# Mutational analysis of an antibody Fv designed against a YCII-related domain

The target is a YCII-related domain-containing protein from Actinomycetota.

Target sequence: MRWSVGFVAEGDPATDAVVTMDEVVELADAVAPLNGIATGGNSTRYGAQIVVEAETREEAIARGRAQFDAAVVKAGLPGYPVVREEAISEFEDMMGEP

Starting Fv, numbered sequentially along each chain: VH: QVQLQESGPGLVKPSETLSLTCTVSGGSISISGIYWGWIRQPPGKGLEWIGSIDYSGSTNYNPSLKSRVTISVDTSKNQFSLKMNSMTAADTAVYYCARLRRRKILALLGYYSYSAGYWGQGTLVTVSS VL: QSALTQPPSVSGAPGQRVAISCTGSSANGLVNIFVHWYQQLPRTAPKLLIYGNYKRPSGVPDRFSGSQSGTSASLVITGLQPEDEADYFCQSFDLSLNAIVFGTGTKVTVL

Here is the predicted structure of the unmutated complex.
Amino acid sequence: MRWSVGFVAEGDPATDAVVTMDEVVELADAVAPLNGIATGGNSTRYGAQIVVEAETREEAIARGRAQFDAAVVKAGLPGYPVVREEAISEFEDMMGEP
Amino acid sequence: QVQLQESGPGLVKPSETLSLTCTVSGGSISISGIYWGWIRQPPGKGLEWIGSIDYSGSTNYNPSLKSRVTISVDTSKNQFSLKMNSMTAADTAVYYCARLRRRKILALLGYYSYSAGYWGQGTLVTVSS
Amino acid sequence: QSALTQPPSVSGAPGQRVAISCTGSSANGLVNIFVHWYQQLPRTAPKLLIYGNYKRPSGVPDRFSGSQSGTSASLVITGLQPEDEADYFCQSFDLSLNAIVFGTGTKVTVL
Repeated sequence: MRWSVGFVAEGDPATDAVVTMDEVVELADAVAPLNGIATGGNSTRYGAQIVVEAETREEAIARGRAQFDAAVVKAGLPGYPVVREEAISEFEDMMGEP
Repeated sequence: QVQLQESGPGLVKPSETLSLTCTVSGGSISISGIYWGWIRQPPGKGLEWIGSIDYSGSTNYNPSLKSRVTISVDTSKNQFSLKMNSMTAADTAVYYCARLRRRKILALLGYYSYSAGYWGQGTLVTVSS
Repeated sequence: QSALTQPPSVSGAPGQRVAISCTGSSANGLVNIFVHWYQQLPRTAPKLLIYGNYKRPSGVPDRFSGSQSGTSASLVITGLQPEDEADYFCQSFDLSLNAIVFGTGTKVTVL
């Protein structure tokens, strides 16, 4: 079962470095092979949504978090704490109509 | 299965107002997260979004057309409508109504998009004297 | 902003692979391009083919796939069929204008 899994990482705007748009572009490139997208920049905040295969929501979040953390390292971003996470199954996304 | 059908005149004189209605069948127009849109296509050219309305009457218009466009909804008739003032030859196009689904890009990221999953057949509107 | 640029045409023989690019600005805060794709057969209404860059609605063959890399999205048709001869449009949403934007369109010709 495919899941769209999202994570938002957020630093302290008073003490942590601003994440530039160029740095978020690196995250975008890192998650693109995972059918992912990235956002954030010009702030202490960045995030991504990625696609994972899993049987349960908990498994999807765990696998997605590992891939998100790896993408953050690959992108060279500061490892800010993840403050939000969500998962939506493909069945939940397709419920009703396109 | 939801179906959409445009109705209205196929010929409009320059400077006059176009009035089109889209009738929705096979489902209710009153659905949260659904928007009812108008999209046009000049012959042999690309697609242009005109505007959208939800069942509460909240509208959103293409900025380039906003000054002359009004979209309205009649939930009791399961219909929504387009009025476009001051028509010119450049407005000659096939006009489609469409059902747009708001797609949240996970609420965490604060972004969304709209996908048009259902389209009417389209109606050609010619602006000619 | 009508910044979604597509090639005017692409062609391929039956059974081949074709790719259609859609290139646009990501200036409104979403870094990756995020698009839906529509197929428009001759003299018909557009049909949603791919949404959310890669997702196929029910009834769309798996020979249609979507991907993206930064500011460029791609629609790929493998095993090209004669019935795939159509116009293809990408479509995005500009958050700053609160506006739906369509790409310039690509005609696929099956040789």

All structures and binding effects described here come from computation, not measurement.

## 1. Light-chain K55N

Light-chain K55N, in CDR-L2, is expected to strengthen the complex with the target. The lysine forms a salt bridge with target D93, whereas the shorter, neutral asparagine only grazes target R2 and M95. Contacts gained elsewhere may outweigh this loss: heavy-chain R103 hydrogen-bonds to the backbone of target E97, heavy-chain L106 meets target A48, and light-chain Y51 rests against target M95. This variant becomes the parent sequence.

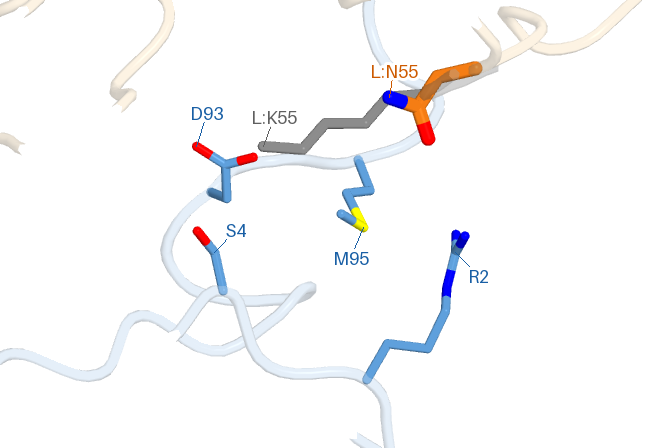
Light-chain K55N with target R2, S4, D93 and M95, showing the old side chain in gray, the new one in orange and target residues in blue. In every panel, a dashed line is a polar contact in that particular model; a bond that most other predictions lack is treated as absent in the text.

## 2. Light-chain Y54P

Light-chain Y54P is predicted to destabilize the complex severely. In the parent sequence, this CDR-L2 tyrosine lies against target N35. Proline removes the phenolic side chain and constrains the backbone, either of which could matter, but the variant cannot be placed reliably on the target, so its contacts are unknown. Y54 is retained.

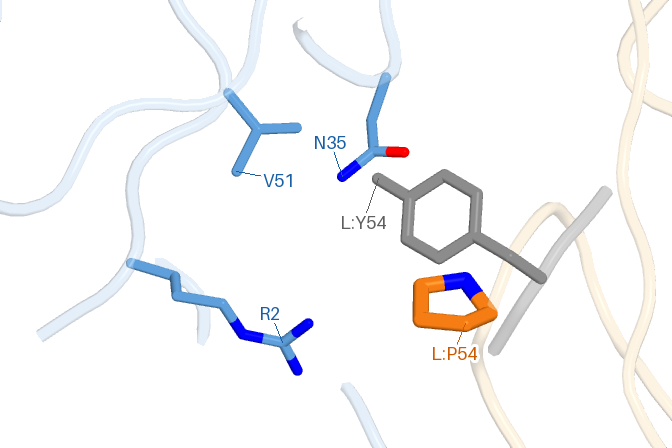
Light-chain Y54P, superimposed on the parent pose, with target R2, N35 and V51.

## 3. Heavy-chain A107I + light-chain I33L + F34L

Heavy-chain A107I + light-chain I33L + F34L appears to boost predicted binding. In CDR-H3, A107 makes a backbone hydrogen bond to target E86. I107 instead settles against target strand residues G6, V8, I37, A38, T39, A48 and Q49, a largely nonpolar surface suited to a larger aliphatic side chain. In CDR-L1, position 33 has no persistent contact and position 34 only brushes target I37, both before and after mutation.

Heavy-chain R103 adds a hydrogen bond to the backbone of target M94, and heavy-chain L106 trades contact with target T39 for S4 and a backbone hydrogen bond to Q49. Heavy-chain R101 loses its salt bridge to target E97, and heavy-chain K104 leaves target I88. I107 offers a plausible explanation, but no mutation is tested alone. All three are carried forward.

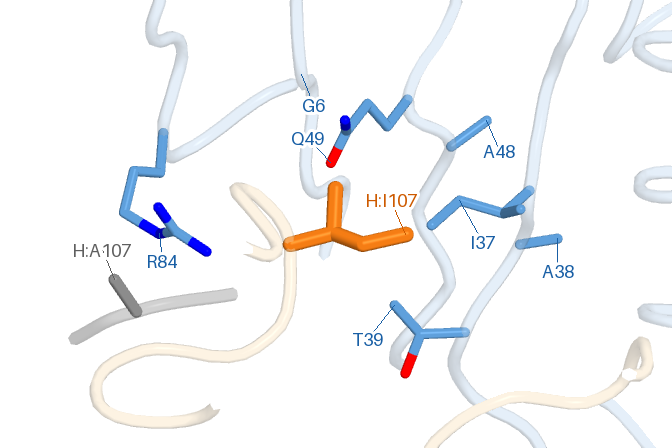
Heavy-chain A107I, with the previous binder superimposed on the new pose, beside target G6, I37, A38, T39, A48, Q49 and R84.

## 4. Light-chain L95P

When light-chain L95P is introduced, computed affinity for the target rises. Neither residue at this CDR-L3 position holds a lasting target contact, although heavy-chain I107 gains a backbone hydrogen bond to target R84. The effect is presumably indirect, perhaps through a stiffer CDR-L3 that supports neighboring loops. P95 joins the parent sequence.

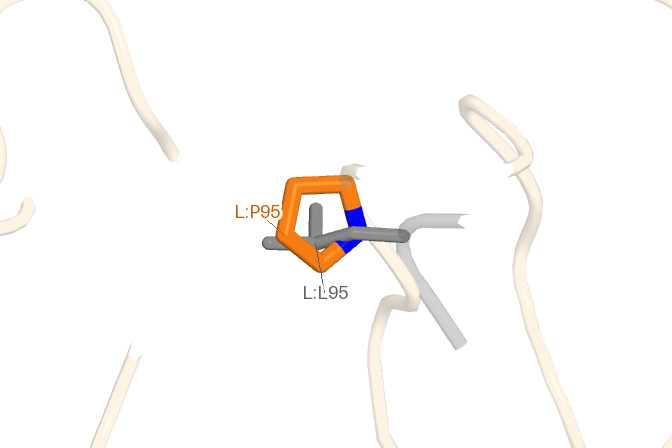
Light-chain L95P, with no target residue near enough to be drawn.

## 5. Heavy-chain L106F + Y118W + light-chain L30M

The heavy-chain L106F + Y118W + light-chain L30M variant is predicted to associate far less readily than the parent sequence. In CDR-H3, L106 lies across target S4, V5, G6, Q49, E86 and I88, with backbone hydrogen bonds to Q49 and R84. F106 keeps only the packing against G6, Q49 and E86. W118 preserves the tyrosine's contact with target P98, and M30 in CDR-L1 keeps target I37 while adding T39.

Heavy-chain R103 also loses its bond to the target D93 backbone, and heavy-chain I107 and L109 lose their interactions with target R84. A poorly fitting ring at 106 is plausible, but this variant cannot separate the mutations. None is kept.

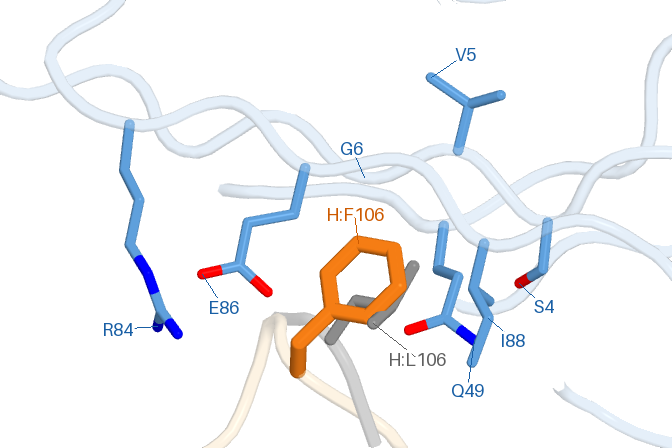
Heavy-chain L106F with target S4, V5, G6, Q49, R84, E86 and I88.

## 6. Light-chain P57E

Light-chain P57E is expected to weaken the complex greatly. This CDR-L2 proline lightly touches target G96 and P98, while glutamate finds no stable partner and the binder shifts. Heavy-chain R103 exchanges its hydrogen bonds to the backbone of target D93, M94 and E97 for a salt bridge with D93. New backbone hydrogen bonds, from heavy-chain K104 to target D93 and light-chain G29 to target G40, apparently do not compensate. P57 may help position the target's C-terminal tail, and it is retained.

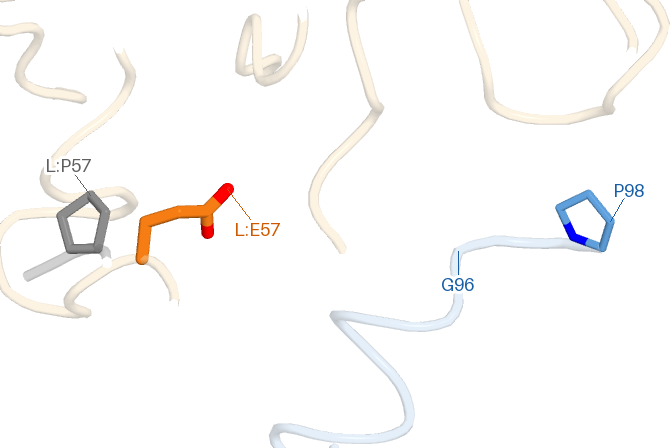
Light-chain P57E with target G96 and P98.

## 7. Heavy-chain L108K

Heavy-chain L108K sharply destabilizes the modelled complex. The CDR-H3 leucine makes only glancing contact with target T39 and R84. A positive charge near that arginine could be unfavorable, but this is speculative because no dependable bound structure emerges for the variant. The mutation is discarded.

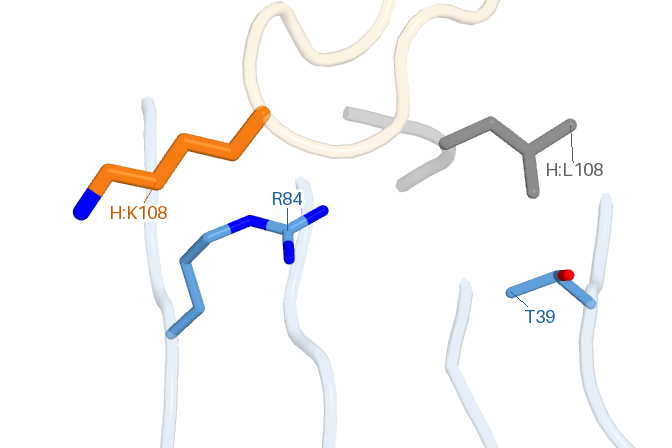
Heavy-chain L108K, superimposed on the parent pose, with target T39 and R84.

## 8. Heavy-chain L106M

Heavy-chain L106M appears to compromise predicted binding severely. Methionine covers the same target residues as leucine and keeps the backbone hydrogen bond to target R84, but loses the one to Q49. Hydrophobicity alone therefore seems insufficient, and leucine's compact, branched shape may seat the loop better than a flexible, linear side chain. L106 stays.

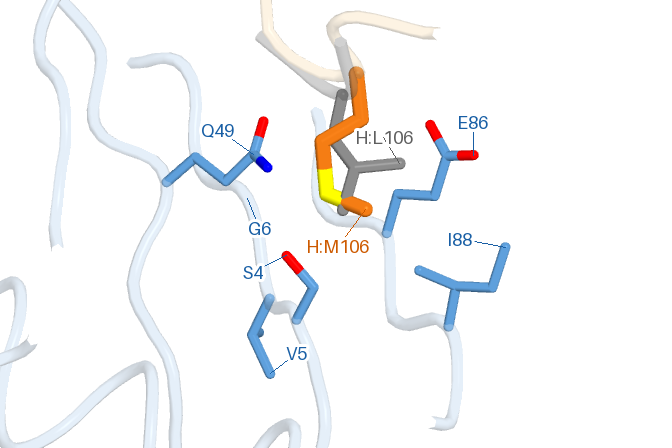
Heavy-chain L106M with target S4, V5, G6, Q49, E86 and I88.

## 9. Heavy-chain L108I

With heavy-chain L108I, computed affinity falls steeply. Where leucine only skims the target, isoleucine lies against target G6, F7, V8, R84, E85 and E86, and its loop neighbors also gain contacts. However, heavy-chain R103 loses its bond to the target D93 backbone, heavy-chain K104 its salt bridge to target E86, and heavy-chain L106 its contact with target S4. The β-branched residue may rearrange CDR-H3 at the expense of more valuable interactions. The parent sequence is unchanged.

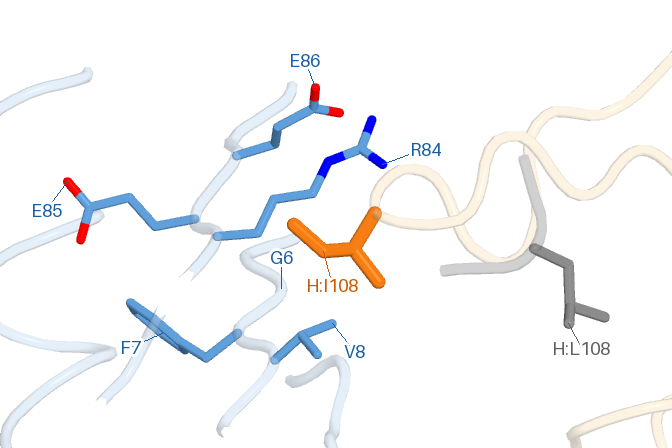
Heavy-chain L108I, with the previous binder superimposed on the new pose, beside target G6, F7, V8, R84, E85 and E86.

## 10. Heavy-chain K104E

The heavy-chain K104E variant is predicted to bind much less readily than the parent sequence. The CDR-H3 lysine pairs with target E86, whereas glutamate, probably repelled by that like charge, merely grazes target Q49. Heavy-chain R101, R103 and L106 lose interactions with target M94, D93 and S4, respectively. New contacts from light-chain N28 and N32 seem unable to offset this, and K104 is retained.

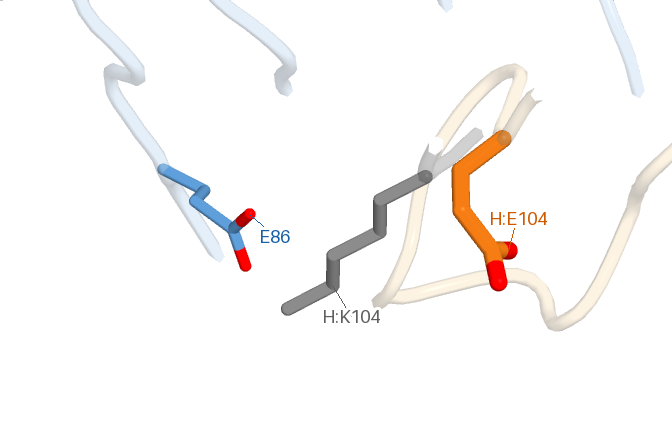
Heavy-chain K104E with target E86.

## 11. Heavy-chain I107P

Heavy-chain I107P is expected to weaken the complex drastically. Isoleucine covers the nonpolar strand surface and makes a backbone hydrogen bond to target R84. Proline, smaller and lacking a backbone NH, has only marginal contact with target E86. The binder shifts, and although heavy-chain I105 moves onto target I37 and Q49, the salt bridge from heavy-chain K104 breaks and heavy-chain L106 leaves target S4 and V5. Lost packing and altered loop geometry probably both contribute. I107 stays.

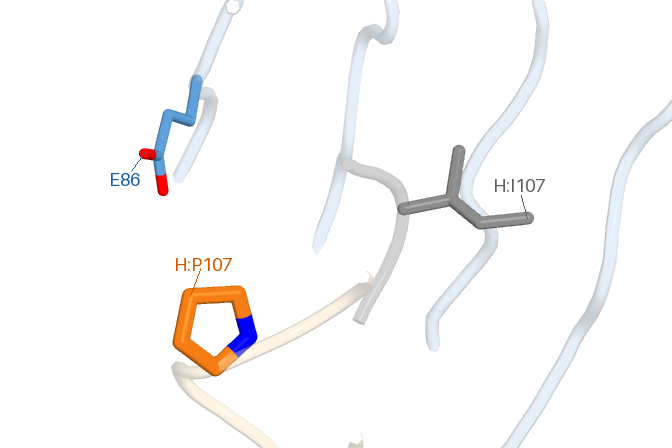
Heavy-chain I107P, with the previous binder superimposed on the new pose, beside target E86.

## 12. Light-chain Y54F

Light-chain Y54F strongly destabilizes the modelled complex. Both rings rest on target N35, so the local contacts do not explain the result. Farther away, heavy-chain L106 and L108 gain contacts with target I37 and R84, while heavy-chain R103, K104 and L106 lose those with target D93, E86 and S4. Since proline also fares poorly here, the complete tyrosine, including its hydroxyl, may be needed. Y54 is again retained.

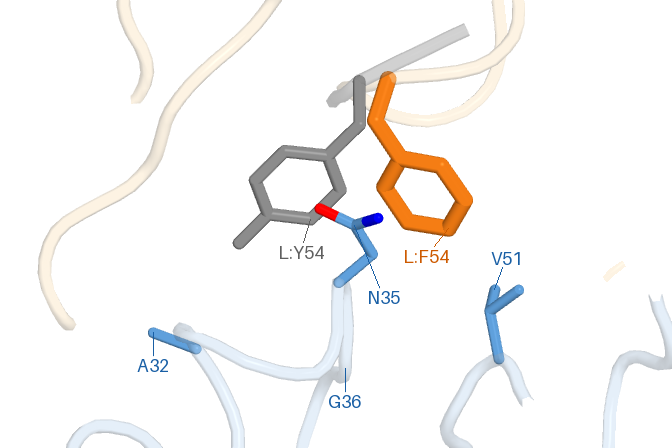
Light-chain Y54F with target A32, N35, G36 and V51.

## 13. Heavy-chain L109P

Heavy-chain L109P appears to improve predicted binding. Leucine and proline both lie against target R84, and no change in contacts accounts for the gain. Proline may favor the bound conformation of CDR-H3 by restricting its backbone. P109 enters the parent sequence.

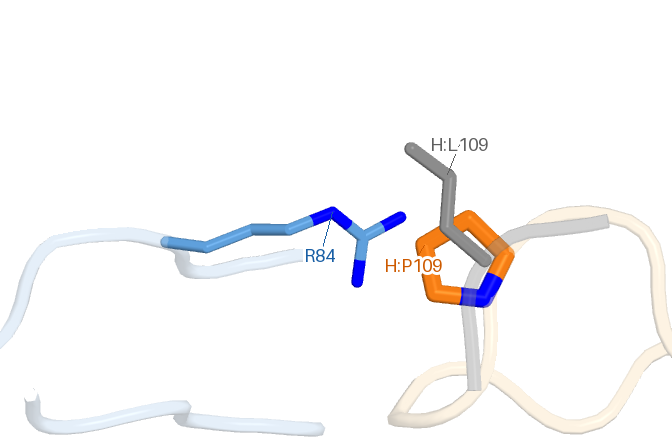
Heavy-chain L109P with target R84.

## 14. Heavy-chain L106F

When heavy-chain L106F is introduced alone, computed affinity drops sharply. Phenylalanine reaches target G6 but loses S4, I88 and the backbone hydrogen bond to Q49. Heavy-chain I107 and P109 also leave target A38 and R84, respectively. The ring probably fits poorly, which could also account for variant 5. Like methionine, it forfeits the Q49 bond, and it is not kept.

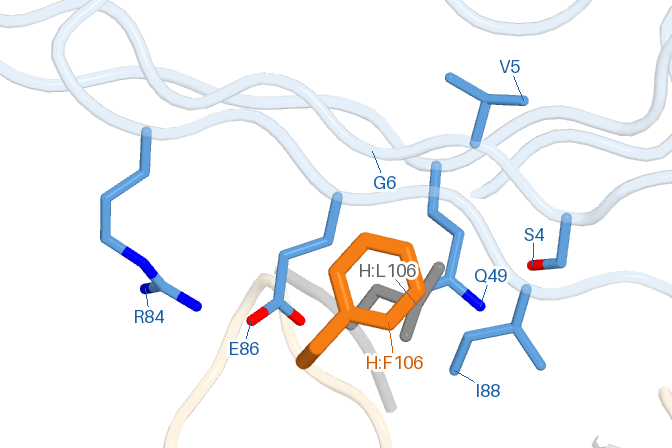
Heavy-chain L106F with target S4, V5, G6, Q49, R84, E86 and I88.

## 15. Light-chain L30E + V31R + N53S

The light-chain L30E + V31R + N53S variant is predicted to associate less readily than the parent sequence. In CDR-L1, E30 gives up leucine's contact with target I37. V31 touches target V24, V25 and A38 and shares a backbone hydrogen bond with A38, whereas R31 keeps only V25. In CDR-L2, S53 loses a faint contact with target I37. Hydrogen bonds from light-chain G29 and N32 to target T39 and G36 also disappear. Charged side chains probably suit this nonpolar patch poorly, although the individual effects are unresolved. None is carried forward.

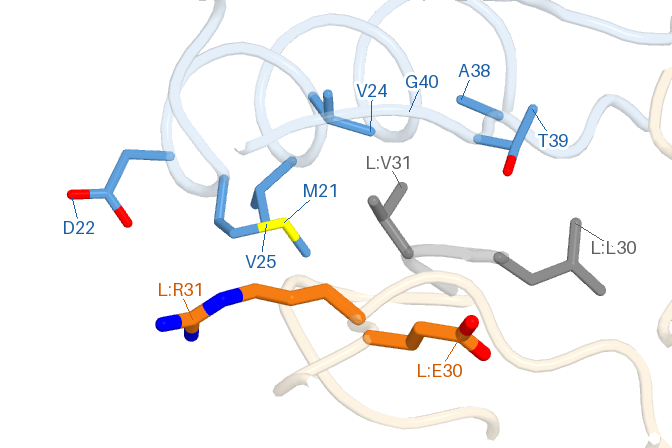
Light-chain L30E + V31R with target M21, D22, V24, V25, A38, T39 and G40.

## Final design and target preferences

The best design is variant 13, which carries heavy-chain A107I + L109P and light-chain I33L + F34L + K55N + L95P. It is predicted to bind far better than the starting Fv, through a confidently modelled interface.

Final sequence: VH: QVQLQESGPGLVKPSETLSLTCTVSGGSISISGIYWGWIRQPPGKGLEWIGSIDYSGSTNYNPSLKSRVTISVDTSKNQFSLKMNSMTAADTAVYYCARLRRRKILILPGYYSYSAGYWGQGTLVTVSS VL: QSALTQPPSVSGAPGQRVAISCTGSSANGLVNLLVHWYQQLPRTAPKLLIYGNYNRPSGVPDRFSGSQSGTSASLVITGLQPEDEADYFCQSFDPSLNAIVFGTGTKVTVL

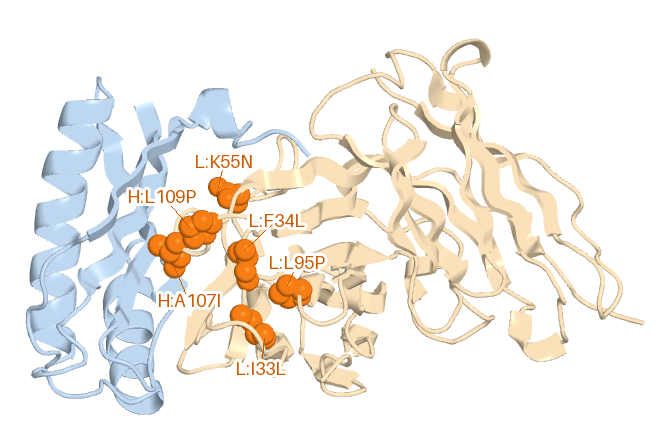
The final complex, with the target in pale blue, the binder in pale orange and side chains that differ from the start as orange spheres.

The predictions favor a CDR-H3 that lays branched aliphatic side chains on the target's strands, with leucine at heavy-chain 106 and isoleucine at 107. Basic residues support them: heavy-chain K104 pairs with target E86, and heavy-chain R103 bonds to the backbone of target D93, M94 and E97. Nonpolar light-chain L30 and V31 cover target I37, V24 and V25, beside hydrogen bonds from light-chain G29 and N32. Light-chain Y54 meets target N35 and V51, and light-chain P57 meets target P98. Asparagine is preferred to lysine at light-chain 55, and proline to leucine at light-chain 95 and heavy-chain 109.

In the heavy chain, the predictions disfavor glutamate at 104, phenylalanine or methionine at 106, proline at 107, and lysine or isoleucine at 108. In the light chain, they disfavor proline or phenylalanine at 54, glutamate at 57 and, less certainly, charges at 30 and 31. Even conservative mutations that add contacts can fare poorly when the interactions of heavy-chain R103, K104 and L106 are disturbed together.